# Antibody Fv variants against the Pam3 plug gp18 domain

The target was the cyanophage baseplate Pam3 plug gp18 domain-containing protein from Pseudomonadota.

Target sequence: MQIIPLRPVPSQTVMATLADQLAQIDVYQKAYGLHLDLYVSNVLLLAGALCQDRNLIVRSRYIGFVGDLCFVDTQGTDDPTYEGLGIRFGLAYIEAGELANSQIS

Starting Fv, numbered sequentially along each chain: VH: QITLKESGPTLVKPTQTLTLTCSFSGFSLSTAGVRVGWIRQPPGKALEWLALIDRKDNKSHTTSLKTRLTISKDTSKNQVVLTMTNMDPVDTATYYCARLYQQKGKFNARVDIWGQGTTVTVSS VL: ELVLTQPPSVSAAPGQKVTISCSGSSSNSVIDLVSWYQQLPGTAPKLLIYDNNKRPSGIPDRFSGSKSGTSATLGITGLQTGDEADYYCGTEIIIRNSLVFGGGTELTVL

Structure prediction before any mutation:
């Protein structure tokens, strides 16, 4: 997996190359939780996804995104909040091979 | 010093339910980044992970045994309990309690402390 | 389902170097972070290497780890008779909150 560095701020945009996909990731806090928008090569693929601990964000379906994204609480199983970004809560890119390892048939 | 110790029956009959208790000291399950679980090893064979539990009662079980396994905790007693139903002679193994540790800000976890193990024989 | 493959056995003379491999079950299997465990005869396993290449306190630097793509390697230099043990690689599947161990490698020091 690849760690996407985040800062503990209420709203941010980060750029990352994820398996040769040029991704723009907007991460922003709402009253009901942390949310994420995903662009690949300037095309919006996902908007307003609720960020949850160890829950796949994109779910590699119709949008053609290779791999997936997931937040991880490194100190428990709490859903991420902006105050802990880059400290307690991390954003991971799960490579396609790793994603296959996590599937149950 | 951090220790884990397995306790329970050493002999069970086929179809019976096995209950194993892990008693640990030197840490608490309320500690952030800590999970406790069970790993078994049949005689002369490889390690097999069985189950994990964390401080918030989040649980996971190996897929092949999911319907037979129950894991629970008593945080005030520093205990984790494994229950395995419908025991069969192929379940004869050494059962280890283990601590999984995850450092703050790191995604990886590792089994950093192992109990000494308890050998369970399933025989008529 | 991820399967970690290790050679069943390796051997070398005292003072020599040995390597033990750990690889995923297919070309699409990605192993992210690998731990290695030493199991001396009649004892419980012990953490030897974590995060591919890091040693816990008390593990001598003649034990080393590395990872390249879908394969991880444990290296042991300056072999001693006390290194005779079974060695297991292991990894966490984070999304599943689960652990996977390799089949184990028996090291004999001749």

All structures and effects on binding were computed, and none was tested experimentally.

## 1. Light-chain 94

The first substitution was I to D at light-chain position 94, where isoleucine lay against target M1, R54 and V72. As a variant of the starting design, it was a far weaker predicted binder. It could not be placed reliably, but a carboxylate probably suited this largely nonpolar contact poorly. Like any variant that brought no improvement, it was set aside.

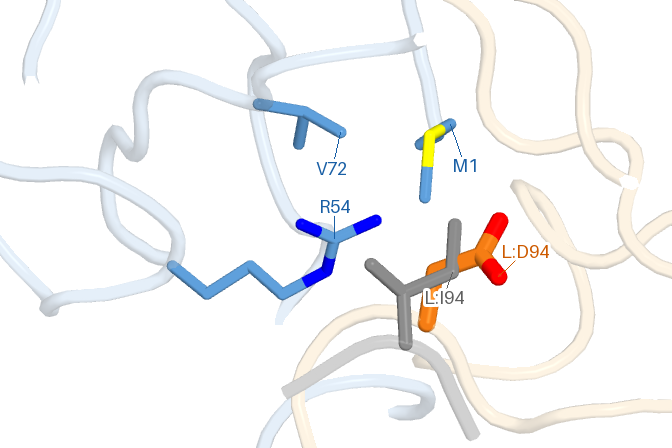
Light-chain I to D at position 94, overlaid on the earlier pose, with the old side chain gray, the new one orange and target M1, R54 and V72 blue. These views use one predicted model apiece and draw its polar contacts as dashes; the text counts only contacts that most of the models share.

## 2. Light-chain 32

D to N at light-chain position 32 neutralized an aspartate that hydrogen-bonded to the target's M1 backbone near E98. The substitution appeared detrimental to predicted binding. The geometry was uncertain, but the charge may have helped more beside the target's amino terminus than it cost beside E98.

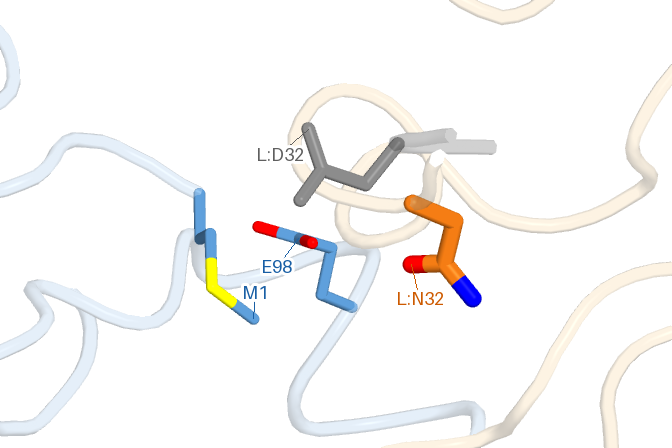
Light-chain D to N at position 32, overlaid near target M1 and E98.

## 3. Heavy-chain 35 and 107

This variant combined heavy-chain R to Q at position 35, near target R54, with F to G at position 107, whose ring covered target M1, I3, V72, T74, G90 and A92. The prediction was a much worse binder. No dependable pose emerged; I suspected the lost hydrophobic surface, though neither substitution was isolated.

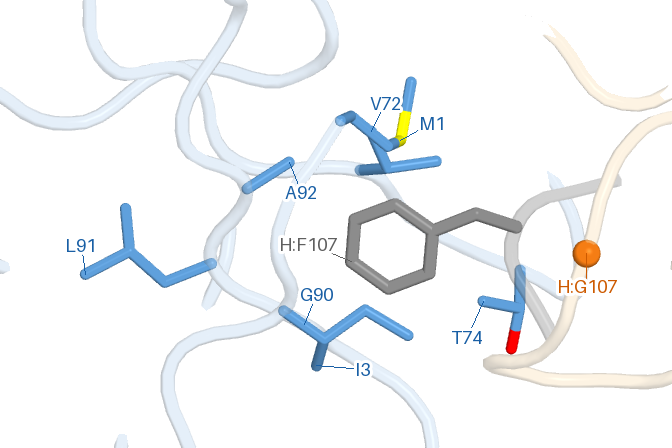
Heavy-chain F to G at position 107, overlaid near target M1, I3, V72 and A92.

## 4. Heavy-chain 102 and 104, light-chain 94

Heavy-chain Q to N at position 102 and K to G at 104 accompanied light-chain I to F at 94. The glutamine had hydrogen-bonded to target R54, the lysine had touched Q75 and I87, and the isoleucine M1, R54 and V72. In the model, this variant seemed to bind less strongly than the best design so far. Its contacts were unresolved, but the altered side-chain sizes may have spoiled the fit.

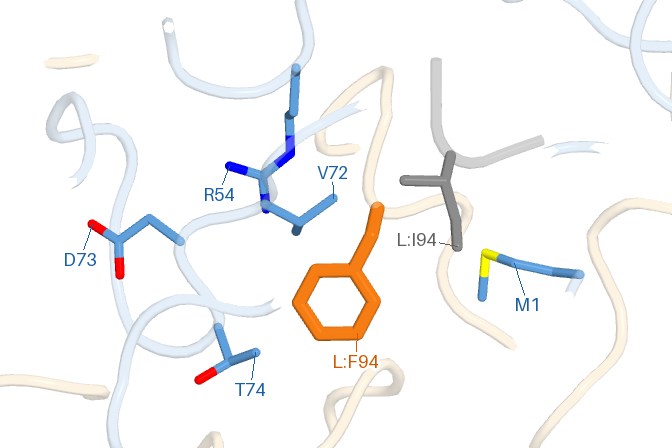
Light-chain I to F at position 94, with target M1, R54 and V72.

## 5. Light-chain 96

R to S at light-chain position 96 replaced an arginine that touched target S102 and I104 and hydrogen-bonded to the S102 backbone. For predicted binding, the substitution was neutral, and it was not kept. Serine made no consistent contact, suggesting that those interactions contributed little.

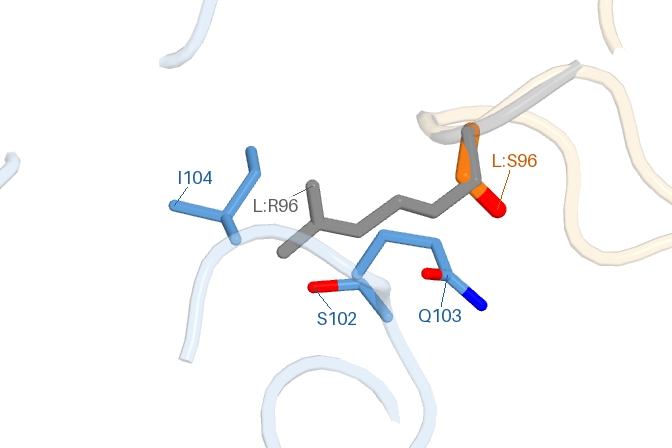
Light-chain R to S at position 96, with target S102, Q103 and I104.

## 6. Heavy-chain 55, light-chain 30 and 94

Heavy-chain R to H at position 55 joined light-chain V to H at 30 and I to E at 94. On the target, the old residues had met the Q75 backbone, G97 and E98, and the M1 patch, respectively. The variant was a far weaker predicted binder than the best design so far. It had no trustworthy pose, but the result again suggested that light-chain 94 disfavored acids.

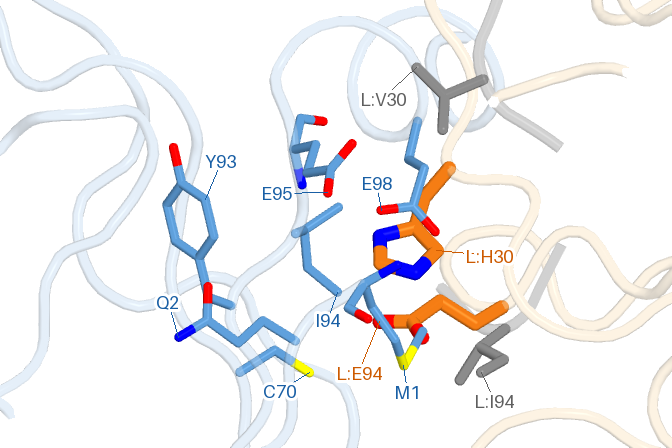
Light-chain I to E at position 94 and V to H at 30, overlaid near target M1, C70 and E98.

## 7. Heavy-chain 102

Q to L at heavy-chain position 102 replaced the glutamine that bonded to target R54 and rested on T74. This appeared detrimental to modeled binding. Placement was uncertain, but leucine's inability to accept a side-chain hydrogen bond offered a plausible reason.

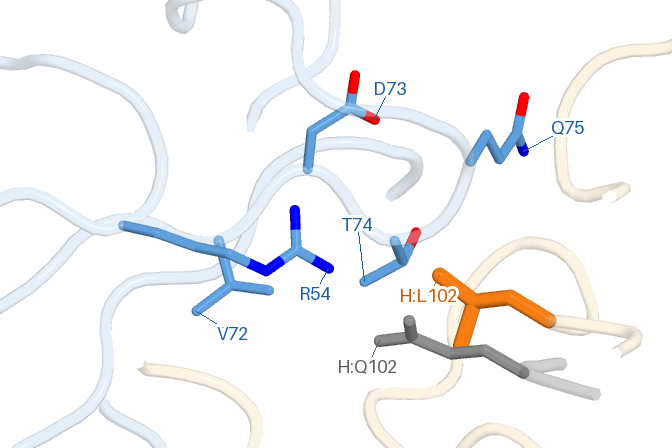
Heavy-chain Q to L at position 102, with target R54, T74 and Q75.

## 8. Heavy-chain 105, light-chain 29 and 30

Heavy-chain G to L at position 105 came with light-chain S to L at 29 and V to H at 30. The glycine backbone had bonded to target T74, the serine had grazed N101, and the valine had touched G97 and E98. The computed binding seemed weaker than for the best design so far. Without a reliable structure, I could only suspect crowding by the larger residues.

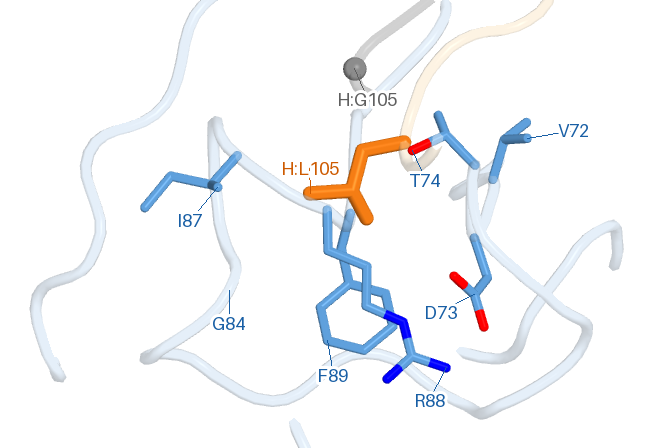
Heavy-chain G to L at position 105, overlaid near target T74, I87 and R88.

## 9. Heavy-chain 32, light-chain 32 and 96

Heavy-chain A to L at position 32 accompanied light-chain D to L at 32 and R to W at 96. The original residues had touched target Q75, M1 and the S102–I104 tail, respectively. For predicted binding, the combination was detrimental. New contacts could not be assigned, though losing the aspartate may have mattered, as in variant 2.

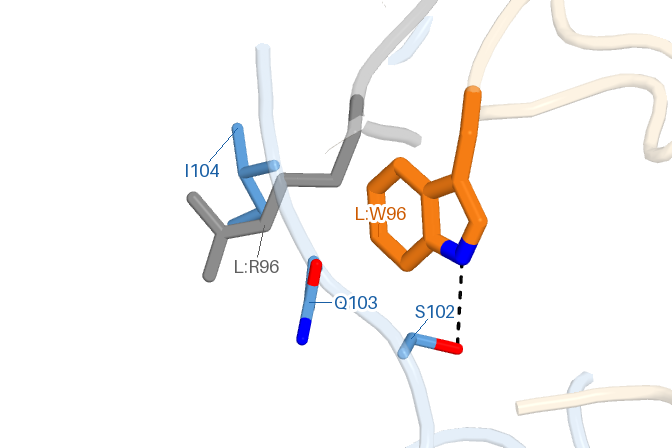
Light-chain R to W at position 96, with target S102, Q103 and I104.

## 10. Light-chain 29 and 95

Light-chain S to T at position 29, beside target N101, was paired with I to L at 95, which contacted target L56, C70 and S102. This variant of the best design so far was a weaker predicted binder. No convincing pose explained why, but such conservative substitutions suggested sensitivity to side-chain shape.

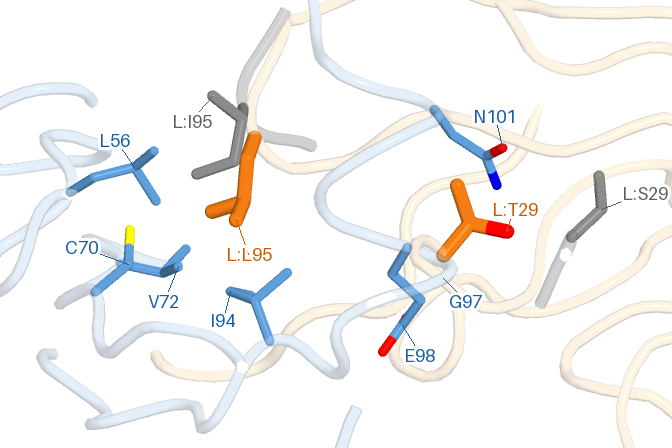
Light-chain I to L at position 95 and S to T at 29, overlaid near target L56, C70 and N101.

## 11. Heavy-chain 104, light-chain 95

Heavy-chain K to N at position 104 and light-chain I to F at 95 changed residues lying against target Q75 and I87, and L56, C70 and S102, respectively. The pair appeared detrimental to predicted binding. The complex was poorly defined; asparagine may have been too short, or phenylalanine too bulky.

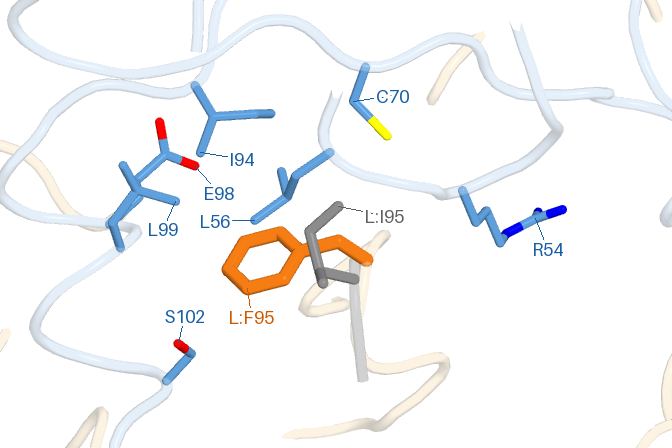
Light-chain I to F at position 95, with target L56, C70 and S102.

## 12. Heavy-chain 58

N to K at heavy-chain position 58 replaced an asparagine hydrogen-bonded to target T77. The model marked this as probably a better binder, and it became the best design so far. Lysine still touched T77, but without the hydrogen bond and near the like-charged target R54, while light-chain D32 lost its bond to target M1. These contacts did not explain the gain.

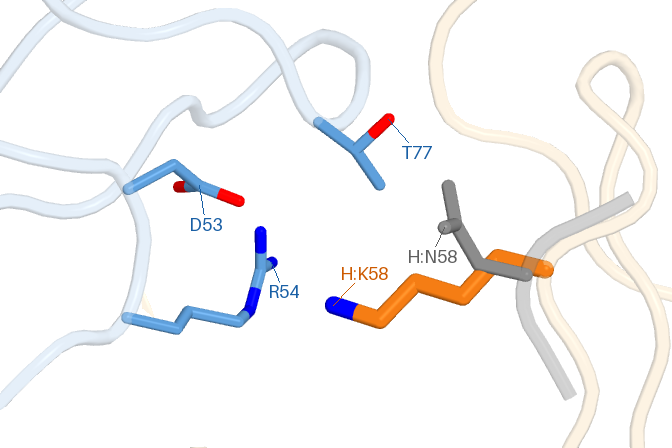
Heavy-chain N to K at position 58, with target D53, R54 and T77.

## 13. Heavy-chain 104 and 107

Heavy-chain K to L at position 104, then touching only target Q75, was combined with F to V at 107, on the target's broad hydrophobic patch. In the model, this variant seemed to bind more strongly than the best design so far, and both substitutions were kept. Leucine reached target Q75, I87 and R88, valine retained only M1, I3 and V72, and heavy-chain K58 no longer sat near target R54. Leucine's packing may have outweighed the lost ring, though neither substitution was tried alone.

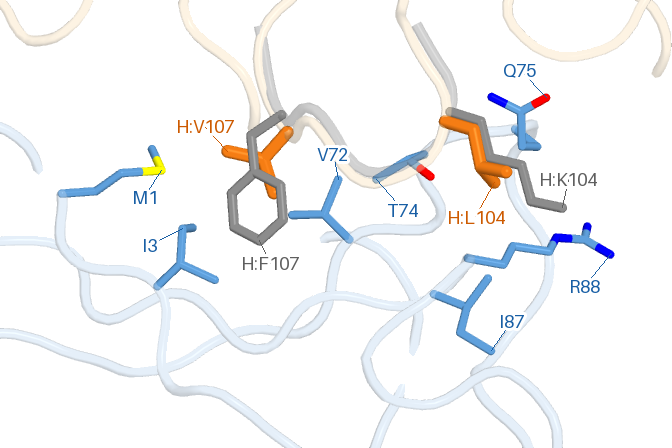
Heavy-chain F to V at position 107 and K to L at 104, with target M1, I3, V72, Q75, I87 and R88.

## 14. Heavy-chain 104 and 109

Heavy-chain L to K at position 104 removed the leucine from target Q75, I87 and R88, while A to I at 109 changed a residue with no stable target contact. For predicted binding, the pair was strongly detrimental. No clear pose remained, but lysine near target R88 may have been costly with only valine at heavy-chain 107.

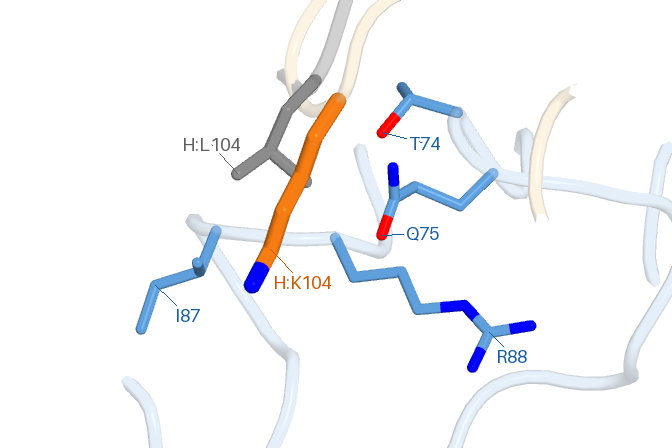
Heavy-chain L to K at position 104, with target Q75, I87 and R88.

## 15. Heavy-chain 58 and 102, light-chain 32

Heavy-chain K to L at position 58 and Q to Y at 102 joined light-chain D to V at 32. The lysine had met target T77, the glutamine R54, T74 and Q75, and the aspartate M1. Relative to the best design so far, this was a far weaker predicted binder. Its interface was unresolved, but it removed the two polar residues that variants 2 and 7 suggested were useful.

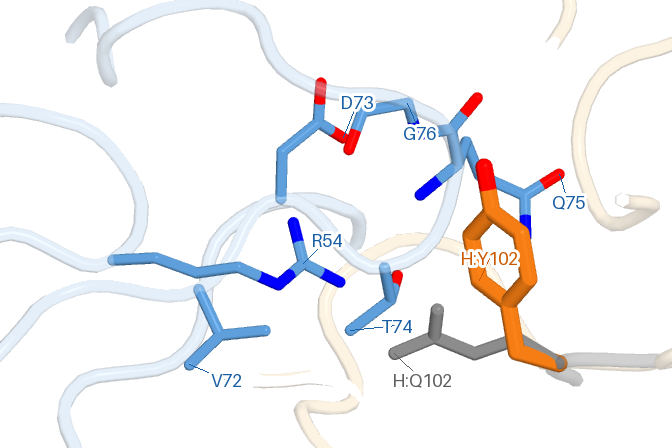
Heavy-chain Q to Y at position 102, overlaid near target R54, T74 and Q75.

## 16. Heavy-chain 106, 107 and 109

The heavy-chain substitutions were K to S at position 106, V to F at 107 and A to I at 109. The lysine had brushed target T74, the valine had touched M1, I3 and V72, and the alanine had lacked a steady partner. The combination appeared beneficial to predicted binding and was carried forward.

Phenylalanine regained target T74, G90 and A92, while serine and isoleucine only grazed T74 and R54, respectively. Elsewhere, light-chain V30 gained a backbone hydrogen bond to target G97, and heavy-chain R55 lost its bond to Q75. The ring was a plausible contributor, but its effect was not isolated.

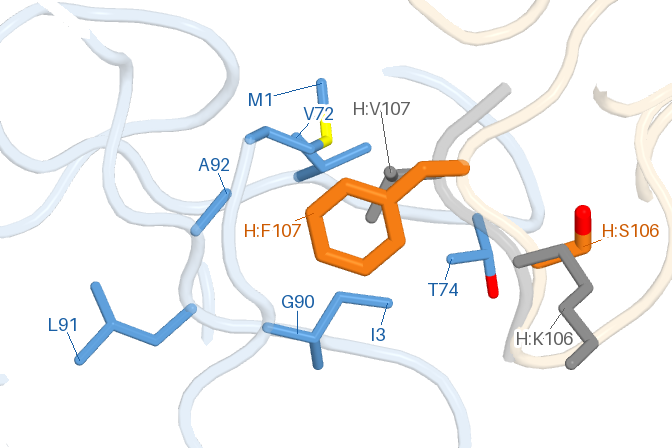
Heavy-chain V to F at position 107 and K to S at 106, with target M1, I3, V72, T74, G90 and A92.

## 17. Heavy-chain 105, light-chain 32

Heavy-chain G to Q at position 105 accompanied light-chain D to V at 32. The glycine backbone had bonded to target T74 and I87, and the aspartate once more to M1. The prediction was a much worse binder. The pose was unreliable, but either set of hydrogen bonds could have been disrupted.

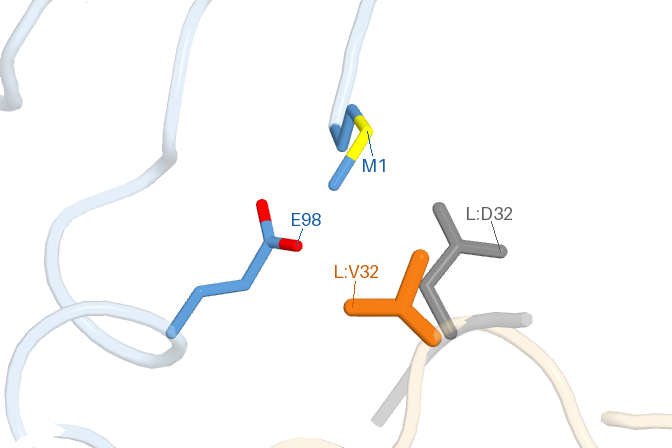
Light-chain D to V at position 32, with target M1 and E98.

## 18. Heavy-chain 35 and 105, light-chain 96

Heavy-chain R to Y at position 35 and G to D at 105 joined light-chain R to A at 96. These sites had faced target R54, T74 and I87, and the S102–I104 tail, respectively. The computed binding seemed far weaker than for the best design so far. No contacts could be trusted, though the glycine's replacement may have hindered the loop's close approach.

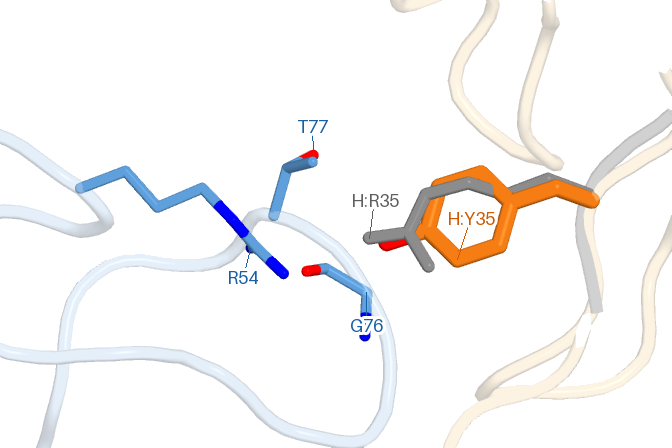
Heavy-chain R to Y at position 35, with target R54, G76 and T77.

## The overall best design and the target's preferences

Variant 16 ranked highest, with far better predicted binding than the start. It differed by heavy-chain N to K at position 58, K to L at 104, K to S at 106 and A to I at 109.

Its sequence: VH: QITLKESGPTLVKPTQTLTLTCSFSGFSLSTAGVRVGWIRQPPGKALEWLALIDRKDKKSHTTSLKTRLTISKDTSKNQVVLTMTNMDPVDTATYYCARLYQQLGSFNIRVDIWGQGTTVTVSS VL: ELVLTQPPSVSAAPGQKVTISCSGSSSNSVIDLVSWYQQLPGTAPKLLIYDNNKRPSGIPDRFSGSKSGTSATLGITGLQTGDEADYYCGTEIIIRNSLVFGGGTELTVL

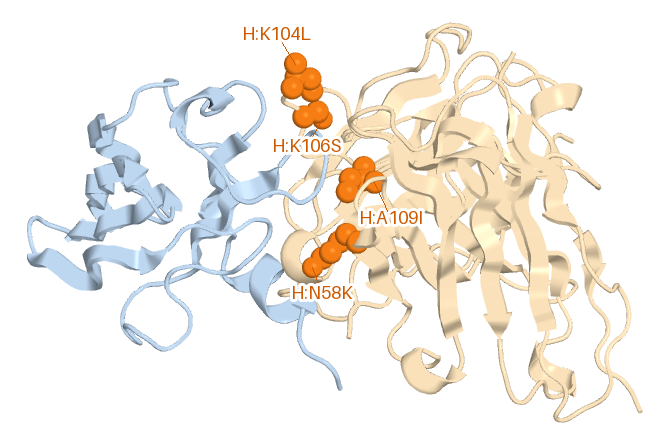
The final complex, with the target pale blue, the Fv pale orange and side chains differing from the start as orange spheres.

The predictions favored a hydrophobic heavy-chain CDR3, with leucine at 104 against target Q75, I87 and R88, and phenylalanine at 107 over target M1, I3 and V72, although valine there was tolerated alongside the leucine. They also favored heavy-chain lysine at 58, glutamine at 102 to bond with target R54, and probably glycine at 105.

On the light-chain side, they preferred aspartate at 32 and isoleucine at 94 and probably 95, while arginine at 96 was dispensable. They argued against acids at light-chain 94, neutralizing light-chain 32, losing the glutamine at heavy-chain 102 and, on the evidence of combined substitutions only, adding a side chain at heavy-chain 105 or removing the one at 107.